# Fitting an antibody to an acidic, partly aromatic site on a DUF3775 protein

The site on this DUF3775 domain-containing protein posed a mixed chemical problem. Aromatic and aliphatic side chains offered surface to bury, but they lay among glutamates and aspartates, which are costly to take out of water without a polar partner. The binder was an antibody Fv. Every structure and binding outcome described here was computed, not measured.

Target sequence: MLEISARKIAQVAMMGRELNRAEAELRAFIERMGEDEQAELVAVMWIGRESFFAEDLVEAIATAKAEASTPCADYLIGTPHLSDHLENGLDALGISAEDVENDLM

Starting design: VH: EVQLVQSGAEVKKPGASVKVSCKASGYTFLYYYMHWVRQAPGQGLEWIGYIFASTGRTTYARKFQGRVTMTADTSTSTVYMELSSLRSEDTAVYYCARVQFYINDSFLYWGQGTLVTVSS VL: DVQVTQSPSSLSASVGDRVTITCRSSQSFHFPFGFHSLSWYLHKPGKAPQLLIYEISSRFSGVPDRFSGSGSGTDFTLTISSLQPEDFATYYCQQARRLLMTFGQGTKVEIK

Here is the predicted structure of the unmutated complex.
């Protein structure tokens, strides 16, 4: 379903907890992603924010693409609790941090 | 441009049902939840519930469970809200409304409102 | 369900006054009760509600800078720094959590 890897989502969540140090790195990381990956990142955040149910992931991705009006990095960096939303979004989609770490060995 | 156009005013007797429509245009109907909100005279805004257009999945506020039914017709991009067992306190203007997710679950788009009058 | 309570229910003020309206949530807006937003609307008779503030403090496009929102936890405020003639209306806070929406009872702002 997702083109973006769970590892990339987890990396964004990690950098988001340290924005006072990592903002420029996080911005560059997001800006290197393709448009589909960026839309998926936003959709995962919305699911963790509880604005979409996880079962509506396809519609959340489509909405993120259709209604984007600011650069994705600016939007996400400006989002309060970004890292919590991303982690909760992964959990709602059935992707745990432990499973991501195990898969990345 | 996003537009939500509702059906016209209704006059009903207590115990009857009313069905209000909301026709959407200017966006992809299937990708959004459609909400309903009402305002009785001299009262505040009251959330009724939503329907997800793609699946027909609904959630209703506890106060309305058992009396409200929402449906979606994807071929006409129209949502319907039916309220049964009407009472005089159901007299209100009924709005359909849609959120804009980039501004976090805030109702940016509203229908023009439908006055439902319940009188004996 | 999360409830929000607005105060005052009404107020009278003069043009130029600073007006403050409060909204209190029955649950905190932070984990473990989930994440949710708080928005403020202006509502005039015969018109649909108009969005003023979203995500507690973000001003919607085109809303004058005399409108500001603040708050955290369970307590939130809308402030109008200098009331104008066009600002008399009823104001509502609205919270959302898991697509469940709740409006405050409203605050009617009348010009003295």
């Amino acid at each position: 379903m997702l083109e973006i890897s769970a590892r990339k989502i987890a990396q964004v969540a990690m950098m988001g907890r340290e924005l006072n140090r990592a903002e420029a790195e996080l911005r560059a990381f997001i800006e290197r992603m393709g448009e589909d990956e960026q839309a998926e990142l936003v959709a995962v955040m919305w699911i963790g924010r509880e604005s979409f149910f996880a079962e509506d992931l396809v519609e959340a991705i489509a909405t993120a693409k259709a209604e984007a009006s600011t650069p994705c990095a600016d939007y996400l960096i400006g989002t309060p609790h970004l890292s919590d939303h991303l982690e909760n979004g992964l959990d709602a989609l059935g992707i745990s941090a432990e499973d991501v770490e195990n898969d990345l060995m | 441009e996003v537009q939500l156009v509702q059906s016209g005013a209704e006059v009903k007797k207590p115990g009857a049902s009313v069905k209000v429509s909301c026709k959407a245009s200017g966006y992809t109907f299937l990708y959004y939840y459609m909400h309903w909100v009402r305002q009785a005279p001299g009262q505040g805004l009251e959330w009724i519930g939503y329907i997800f257009a793609s699946t027909g999945r609904t959630t209703y506020a506890r106060k309305f469970q058992g009396r409200v039914t929402m449906t979606a017709d994807t071929s006409t991009s129209t949502v319907y809200m039916e309220l049964s067992s009407l009472r005089s306190e159901d007299t209100a203007v009924y709005y359909c409304a849609r959120v804009q997710f980039y501004i976090n679950d805030s109702f940016l788009y509203w229908g023009q409102g439908t006055l439902v009058t319940v009188s004996s | 369900d999360v409830q929000v309570t607005q105060s005052p229910s009404s107020l009278s003020a003069s043009v130029g006054d600073r007006v403050t309206i409060t909204c209190r949530s029955s649950q905190s807006f932070h984990f473990p009760f989930g994440f949710h937003s708080l928005s403020w609307y202006l509502h005039k008779p015969g018109k649909a509600p108009q969005l003023l503030i979203y995500e507690i403090s973000s001003r919607f496009s085109g809303v004058p800078d005399r409108f500001s929102g603040s708050g955290s936890g369970t307590d939130f405020t809308l402030t109008i720094s200098s009331l104008q003639p066009e600002d008399f209306a009823t104001y509502y806070c609205q919270q959302a959590r898991r697509l469940l929406m709740t409006f405050g009872q409203g605050t009617k702002v009348e010009i003295k």

Residues are numbered sequentially along each chain, not by an antibody scheme. Each step made one or two swaps in the baseline, the best design up to that point, and was compared with it.

## The CDR3 loops and their neighbours

With tryptophan in place of heavy-chain Phe101 (CDR-H3) and aspartate in place of light-chain Phe35 (CDR-L1), the Fv was predicted to bind far more loosely. The tryptophan kept the phenylalanine's contacts with target Trp46, Arg49, Ser51, Phe52 and Thr63. The aspartate found no lasting partner, whereas the ring it replaced had rested on target His81, Asp84 and His85. Losing that ring and adding a carboxylate near an acid may have hurt, but this step could not separate the swaps.

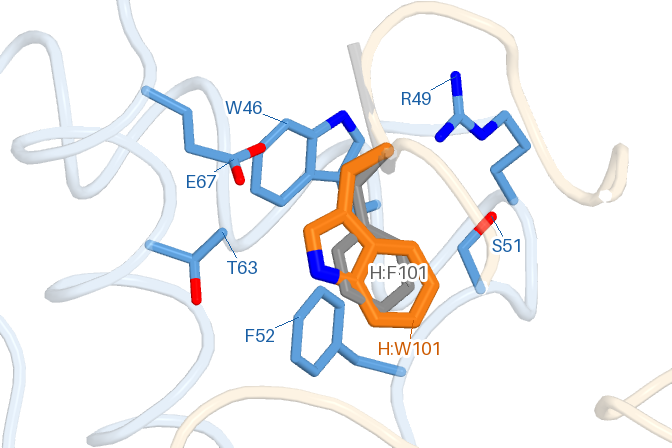
Tryptophan (orange) in place of heavy-chain Phe101 (gray), with target residues in blue, including Trp46, Ser51, Phe52 and Thr63. The close-ups each come from a single predicted structure, whose polar contacts are dashed; the discussion ignores those that don't recur across predictions.

Computed against the baseline, tyrosine in place of light-chain Arg98 (CDR-L3) was about flat for binding. A salt bridge to target Glu50 gave way to hydrogen bonds with that residue and added packing against target Phe52 and Phe53, and the Fv shifted on the site. Gains and losses apparently balanced, and the swap was not kept.

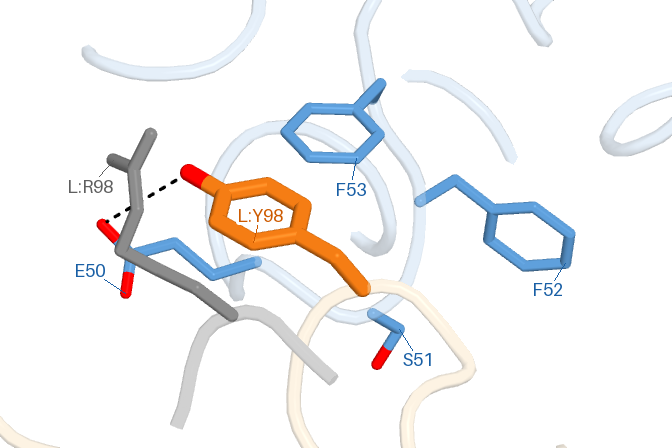
Tyrosine in place of light-chain Arg98, beside target Glu50, Ser51, Phe52 and Phe53.

Once tyrosine stood in place of heavy-chain Phe52 (CDR-H2) and alanine in place of heavy-chain Asn104 (CDR-H3), predicted affinity was lower. The tyrosine lay against target Asp56 and Glu59, as the phenylalanine had. Alanine only grazed target Arg49, to which the asparagine had been hydrogen-bonded. That lost bond was a plausible cause, though neither swap was tested alone.

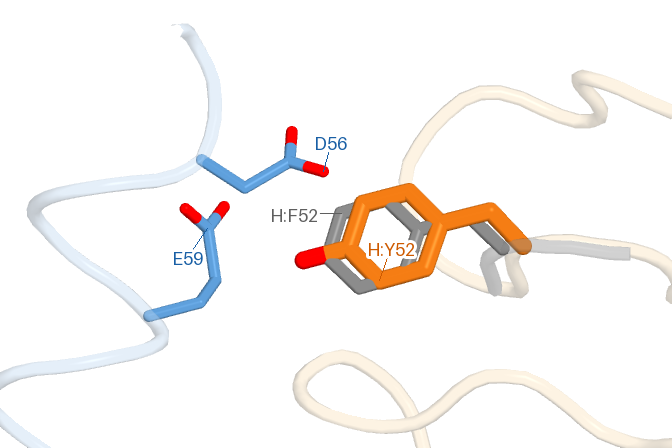
Tyrosine in place of heavy-chain Phe52, with target Asp56 and Glu59.

The variant with tryptophan in place of both heavy-chain Tyr33 (CDR-H1) and light-chain Leu99 (CDR-L3), modelled with the target, was seemingly a much weaker binder. The tyrosine had covered target Phe52 and Phe53 and hydrogen-bonded to target Asp56, while its replacement made only glancing contact. The light-chain tryptophan bonded to the backbone of target Glu50 but lost the leucine's contact with target Phe53. Two bulky indoles may have been too much around one target loop.

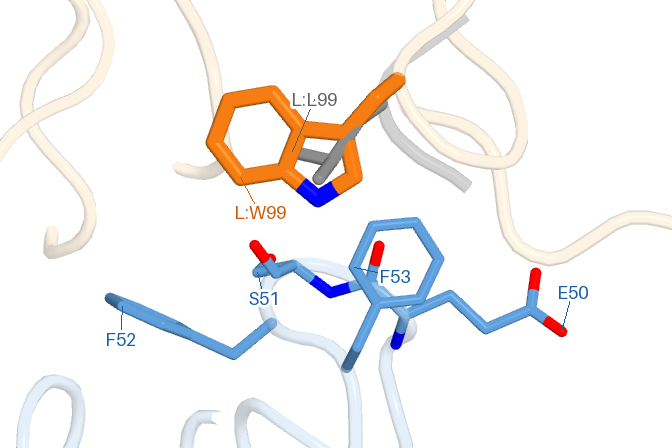
Tryptophan in place of light-chain Leu99, along the target loop from Glu50 to Phe53.

With leucine in place of heavy-chain Phe101, the Fv was predicted to bind much like the baseline, which was still the starting design. Leucine retained the packing against target Trp46 and Phe52 and the backbone hydrogen bond to target Arg49, but no longer lay against target Ser51 or Thr63. This suggested that a smaller hydrophobic group could do the essential work.

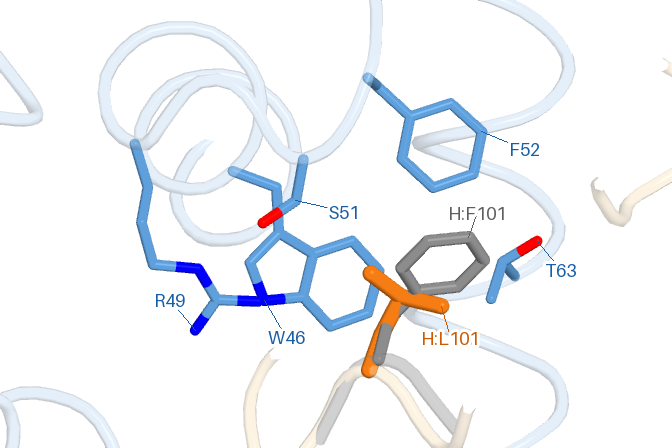
Leucine in place of heavy-chain Phe101, among target Trp46, Arg49, Ser51, Phe52 and Thr63.

The computed effect of phenylalanine in place of heavy-chain Val99 (CDR-H3) was positive for binding, and this variant became the baseline. Valine had made no consistent target contact and the new ring merely brushed target Glu67, so direct contact explained little. The Fv did settle differently: heavy-chain Tyr31 and Tyr32 moved onto target Ala66, and the latter traded its hydrogen bond to target Glu67 for one to the Ala66 backbone. The benefit was probably indirect.

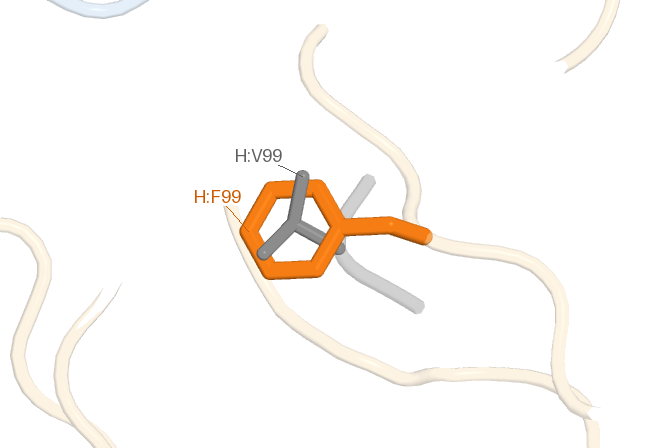
Phenylalanine in place of heavy-chain Val99, with no target residue near enough to be drawn.

Once the sequence carried aspartate in place of heavy-chain Tyr31 (CDR-H1) and tyrosine in place of light-chain Arg98, affinity was expected to be higher, and both swaps joined the baseline. The aspartate stayed against target Ala62 but gave up contacts with target Thr63 and Ala66. The new tyrosine packed against target Glu50, Phe52 and Phe53, as the arginine by then did, losing the salt bridge but adding a backbone-to-backbone hydrogen bond with target Ser51. It had been neutral on the earlier baseline, so the gain could have come from the aspartate, from tyrosine in its changed setting, or from both.

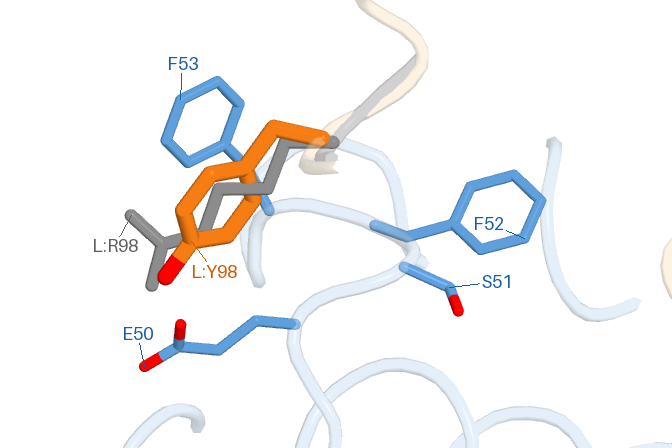
Tyrosine in place of light-chain Arg98, with target Glu50, Ser51, Phe52 and Phe53.

## The CDR-L1 flank

Modelled in the complex, the variant with serine in place of light-chain Gly34 seemed no different as a binder and was not kept. Glycine had had no regular partner, and serine only skimmed target His81. Nearby, light-chain Phe33 lost its backbone hydrogen bond to that histidine and light-chain Phe35 left target His85, at no evident net cost.

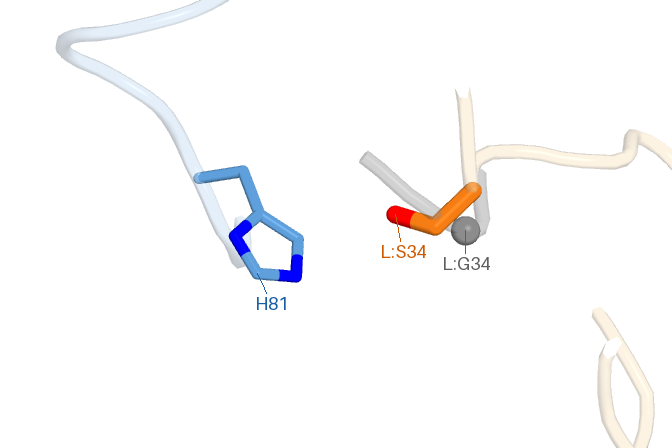
Serine in place of light-chain Gly34, near target His81.

With arginine in place of light-chain Phe29 and leucine in place of light-chain Ser37, predicted binding was far looser. Neither original residue had steadily touched the target, and nor did the arginine. Leucine reached target Arg49, while light-chain Phe33 lost its hold on target His81 and light-chain Phe35 moved onto that histidine. Either swap may have disturbed the shape of the loop that presented these rings.

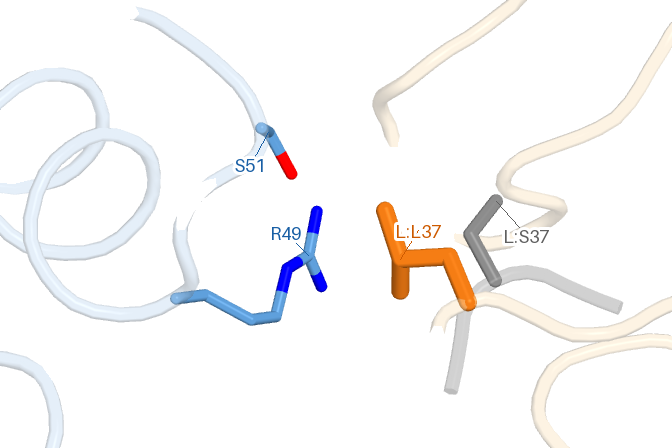
Leucine in place of light-chain Ser37, with target Arg49 and Ser51.

## The hydrophobic centre and the acidic edge

Tryptophan in place of heavy-chain Tyr102 (CDR-H3) was computed to be roughly neutral for binding, leaving the baseline as it was. Like the tyrosine, it nestled among target Val42, Trp46, Glu67, Ala68 and Tyr75 and hydrogen-bonded to target Thr70. It also reached target Ala64 and Cys72, while heavy-chain Ile103 lost touch with target Thr70. The pocket apparently accepted a larger ring without rewarding it.

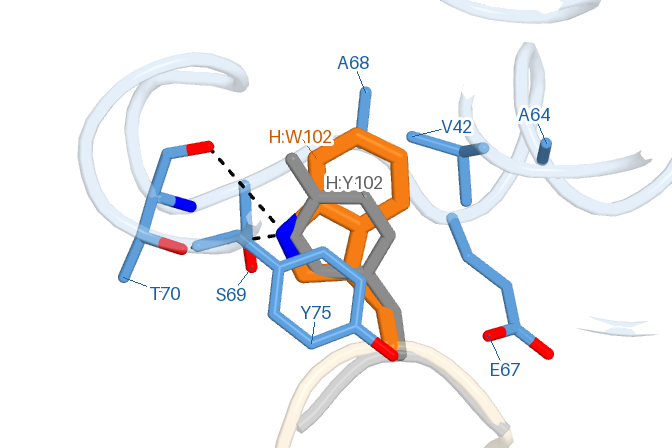
Tryptophan in place of heavy-chain Tyr102, among target residues including Val42, Ala64, Glu67, Thr70 and Tyr75.

Once proline was in place of heavy-chain Thr55 (CDR-H2) and tyrosine in place of light-chain Leu99, predicted affinity fell. Proline lost the threonine's faint contact with target Glu59. Tyrosine added contacts with target Phe53 and Asp56 but lacked the leucine's backbone pairing with target Ser51. Heavy-chain Arg57 also lost its salt bridge to target Asp56, and CDR-H1 lost packing. These losses seemed to outweigh the gains, whichever swap caused them.

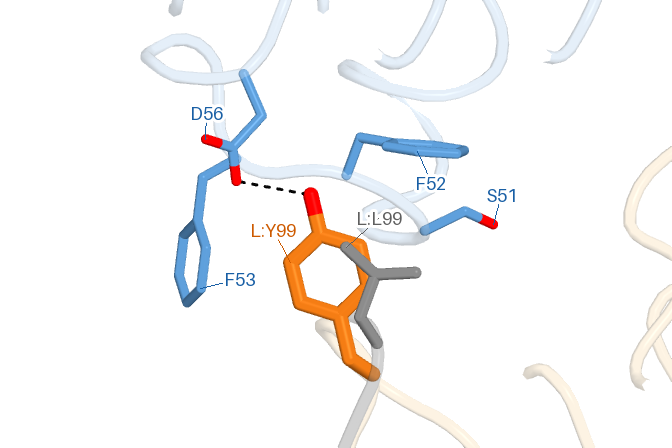
Tyrosine in place of light-chain Leu99, with target Ser51, Phe52, Phe53 and Asp56.

The variant with asparagine in place of heavy-chain Arg57 (CDR-H2) and phenylalanine in place of heavy-chain Tyr102 appeared in the model to be a weaker binder. Asparagine hydrogen-bonded to target Glu59 but could not replace the arginine's salt bridges to target Asp56 and Glu59. Phenylalanine still filled the pocket but, lacking a hydroxyl, lost the bond to the backbone of target Thr70. Either polar loss could have mattered.

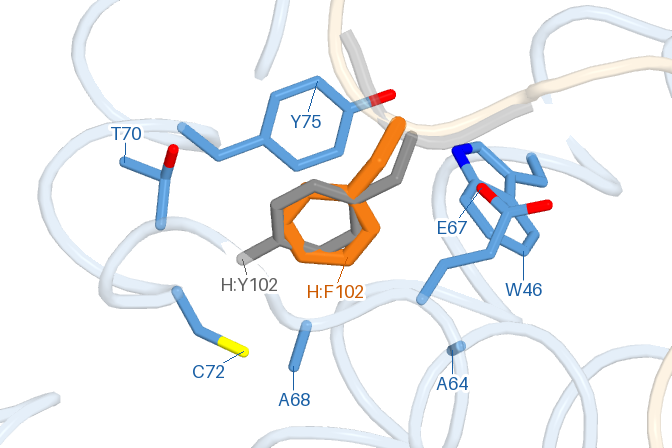
Phenylalanine in place of heavy-chain Tyr102, with target residues including Trp46, Glu67, Thr70 and Tyr75.

With tryptophan in place of heavy-chain Phe101 as the only swap, the Fv was predicted to bind more loosely. The indole kept the contacts with target Trp46, Ser51 and Phe52 and the backbone hydrogen bond to target Glu67, but lost packing against target Thr63 and Glu67. Since leucine had been tolerated on the starting design, the likely problem was excess bulk or poor shape.

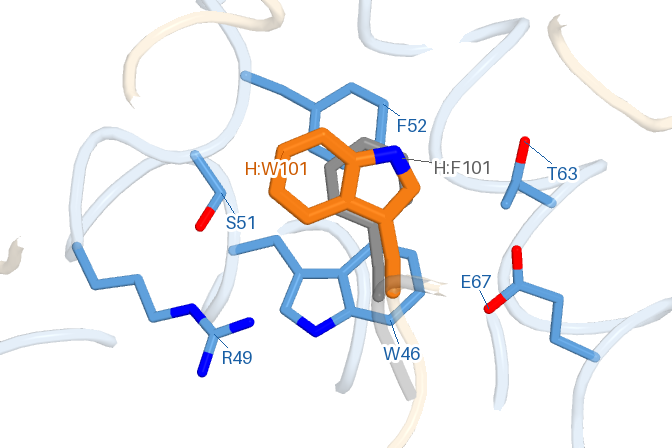
Tryptophan in place of heavy-chain Phe101, with target residues including Trp46, Phe52, Thr63 and Glu67.

Computed against the baseline, leucine in place of heavy-chain Tyr102 together with valine in place of light-chain Phe33 (CDR-L1) was negative for binding. Leucine kept target Trp46, Glu67 and Tyr75 but lost target Val42, Ala68 and the Thr70 hydrogen bond. Valine scarcely met target His81, where the phenylalanine had spanned target His81, Asp84 and Asn88. Both smaller side chains probably left surface uncovered, though the share of each was unknown.

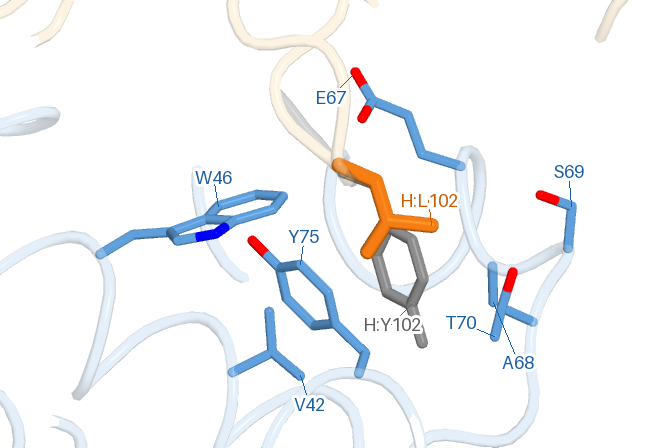
Leucine in place of heavy-chain Tyr102, with target residues including Val42, Trp46, Ala68 and Tyr75.

## The light-chain rim

Once leucine stood in place of light-chain Phe33 and phenylalanine in place of light-chain Tyr98, expected affinity was essentially unchanged, and neither swap was kept. Leucine still covered target His81 and Asp84, although the backbone hydrogen bond and the contact with target Asn88 were gone. Phenylalanine reproduced the tyrosine's packing and backbone bonds, suggesting that the hydroxyl contributed little.

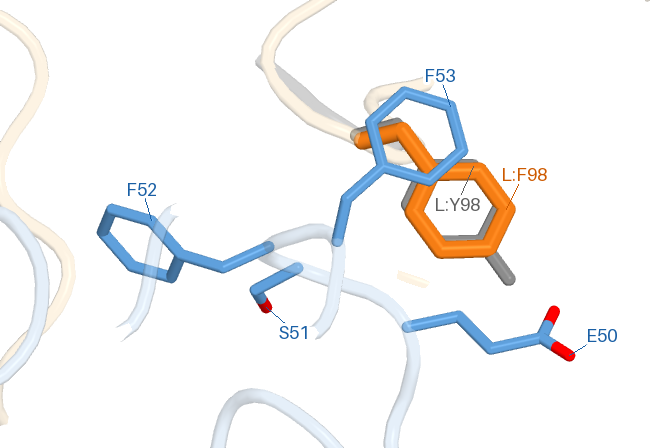
Phenylalanine in place of light-chain Tyr98, beside target Glu50, Ser51, Phe52 and Phe53.

The variant with glutamine in place of light-chain Arg97 (CDR-L3), modelled with the target, seemed about as good a binder as the baseline, which was retained. The arginine's packing and salt bridge with target Glu50 became a hydrogen bond. A neutral polar partner appeared sufficient here.

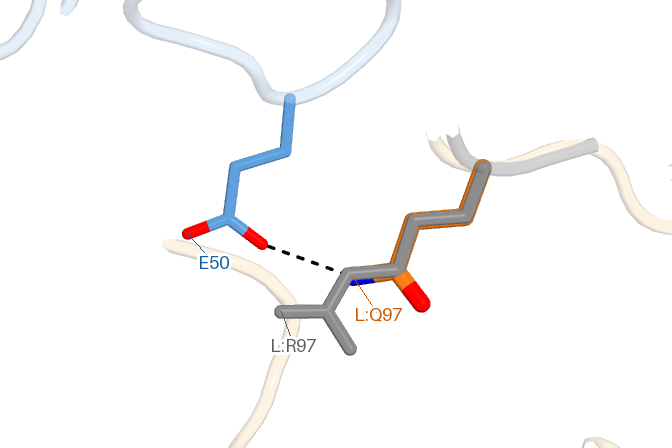
Glutamine in place of light-chain Arg97, with target Glu50.

## The whole interface

The best design carried aspartate in place of heavy-chain Tyr31, phenylalanine in place of heavy-chain Val99 and tyrosine in place of light-chain Arg98. It was predicted to bind far better than the starting design, and its interface was modelled with confidence.

Final design: VH: EVQLVQSGAEVKKPGASVKVSCKASGYTFLDYYMHWVRQAPGQGLEWIGYIFASTGRTTYARKFQGRVTMTADTSTSTVYMELSSLRSEDTAVYYCARFQFYINDSFLYWGQGTLVTVSS VL: DVQVTQSPSSLSASVGDRVTITCRSSQSFHFPFGFHSLSWYLHKPGKAPQLLIYEISSRFSGVPDRFSGSGSGTDFTLTISSLQPEDFATYYCQQARYLLMTFGQGTKVEIK

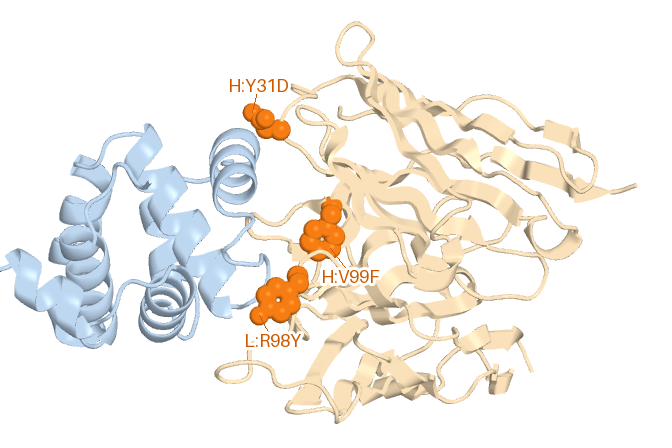
The final complex, with the target pale blue, the binder pale orange and the side chains that differ from the start as orange spheres.

At the centre, the predictions favoured well-fitted hydrophobic side chains on CDR-H3. Heavy-chain position 101 suited phenylalanine, or leucine in the starting design, against target Trp46 and Phe52. Heavy-chain position 102 suited tyrosine or tryptophan, rings able to fill the pocket and hydrogen-bond to target Thr70. Phenylalanine was favoured at heavy-chain position 99 despite hardly meeting the target.

Around that centre, the favoured models had an aromatic ring at light-chain position 98, in company with heavy-chain Asp31, and CDR-L3 backbone bonds to target Glu50 and Ser51. They kept heavy-chain Tyr33 against target Phe52, heavy-chain Arg57 opposite target Asp56 and Glu59, and light-chain Phe35 near target His85. Light-chain position 33 accepted phenylalanine or leucine, and light-chain position 97 arginine or glutamine.

The predictions argued most directly against tryptophan at heavy-chain position 101. On the less certain evidence of paired swaps, they also favoured leaving light-chain Phe29, Ser37 and Leu99 and heavy-chain Asn104 alone, and avoiding an acid at light-chain position 35, the loss of charge at heavy-chain position 57, or a side chain too small for the pocket at heavy-chain position 102.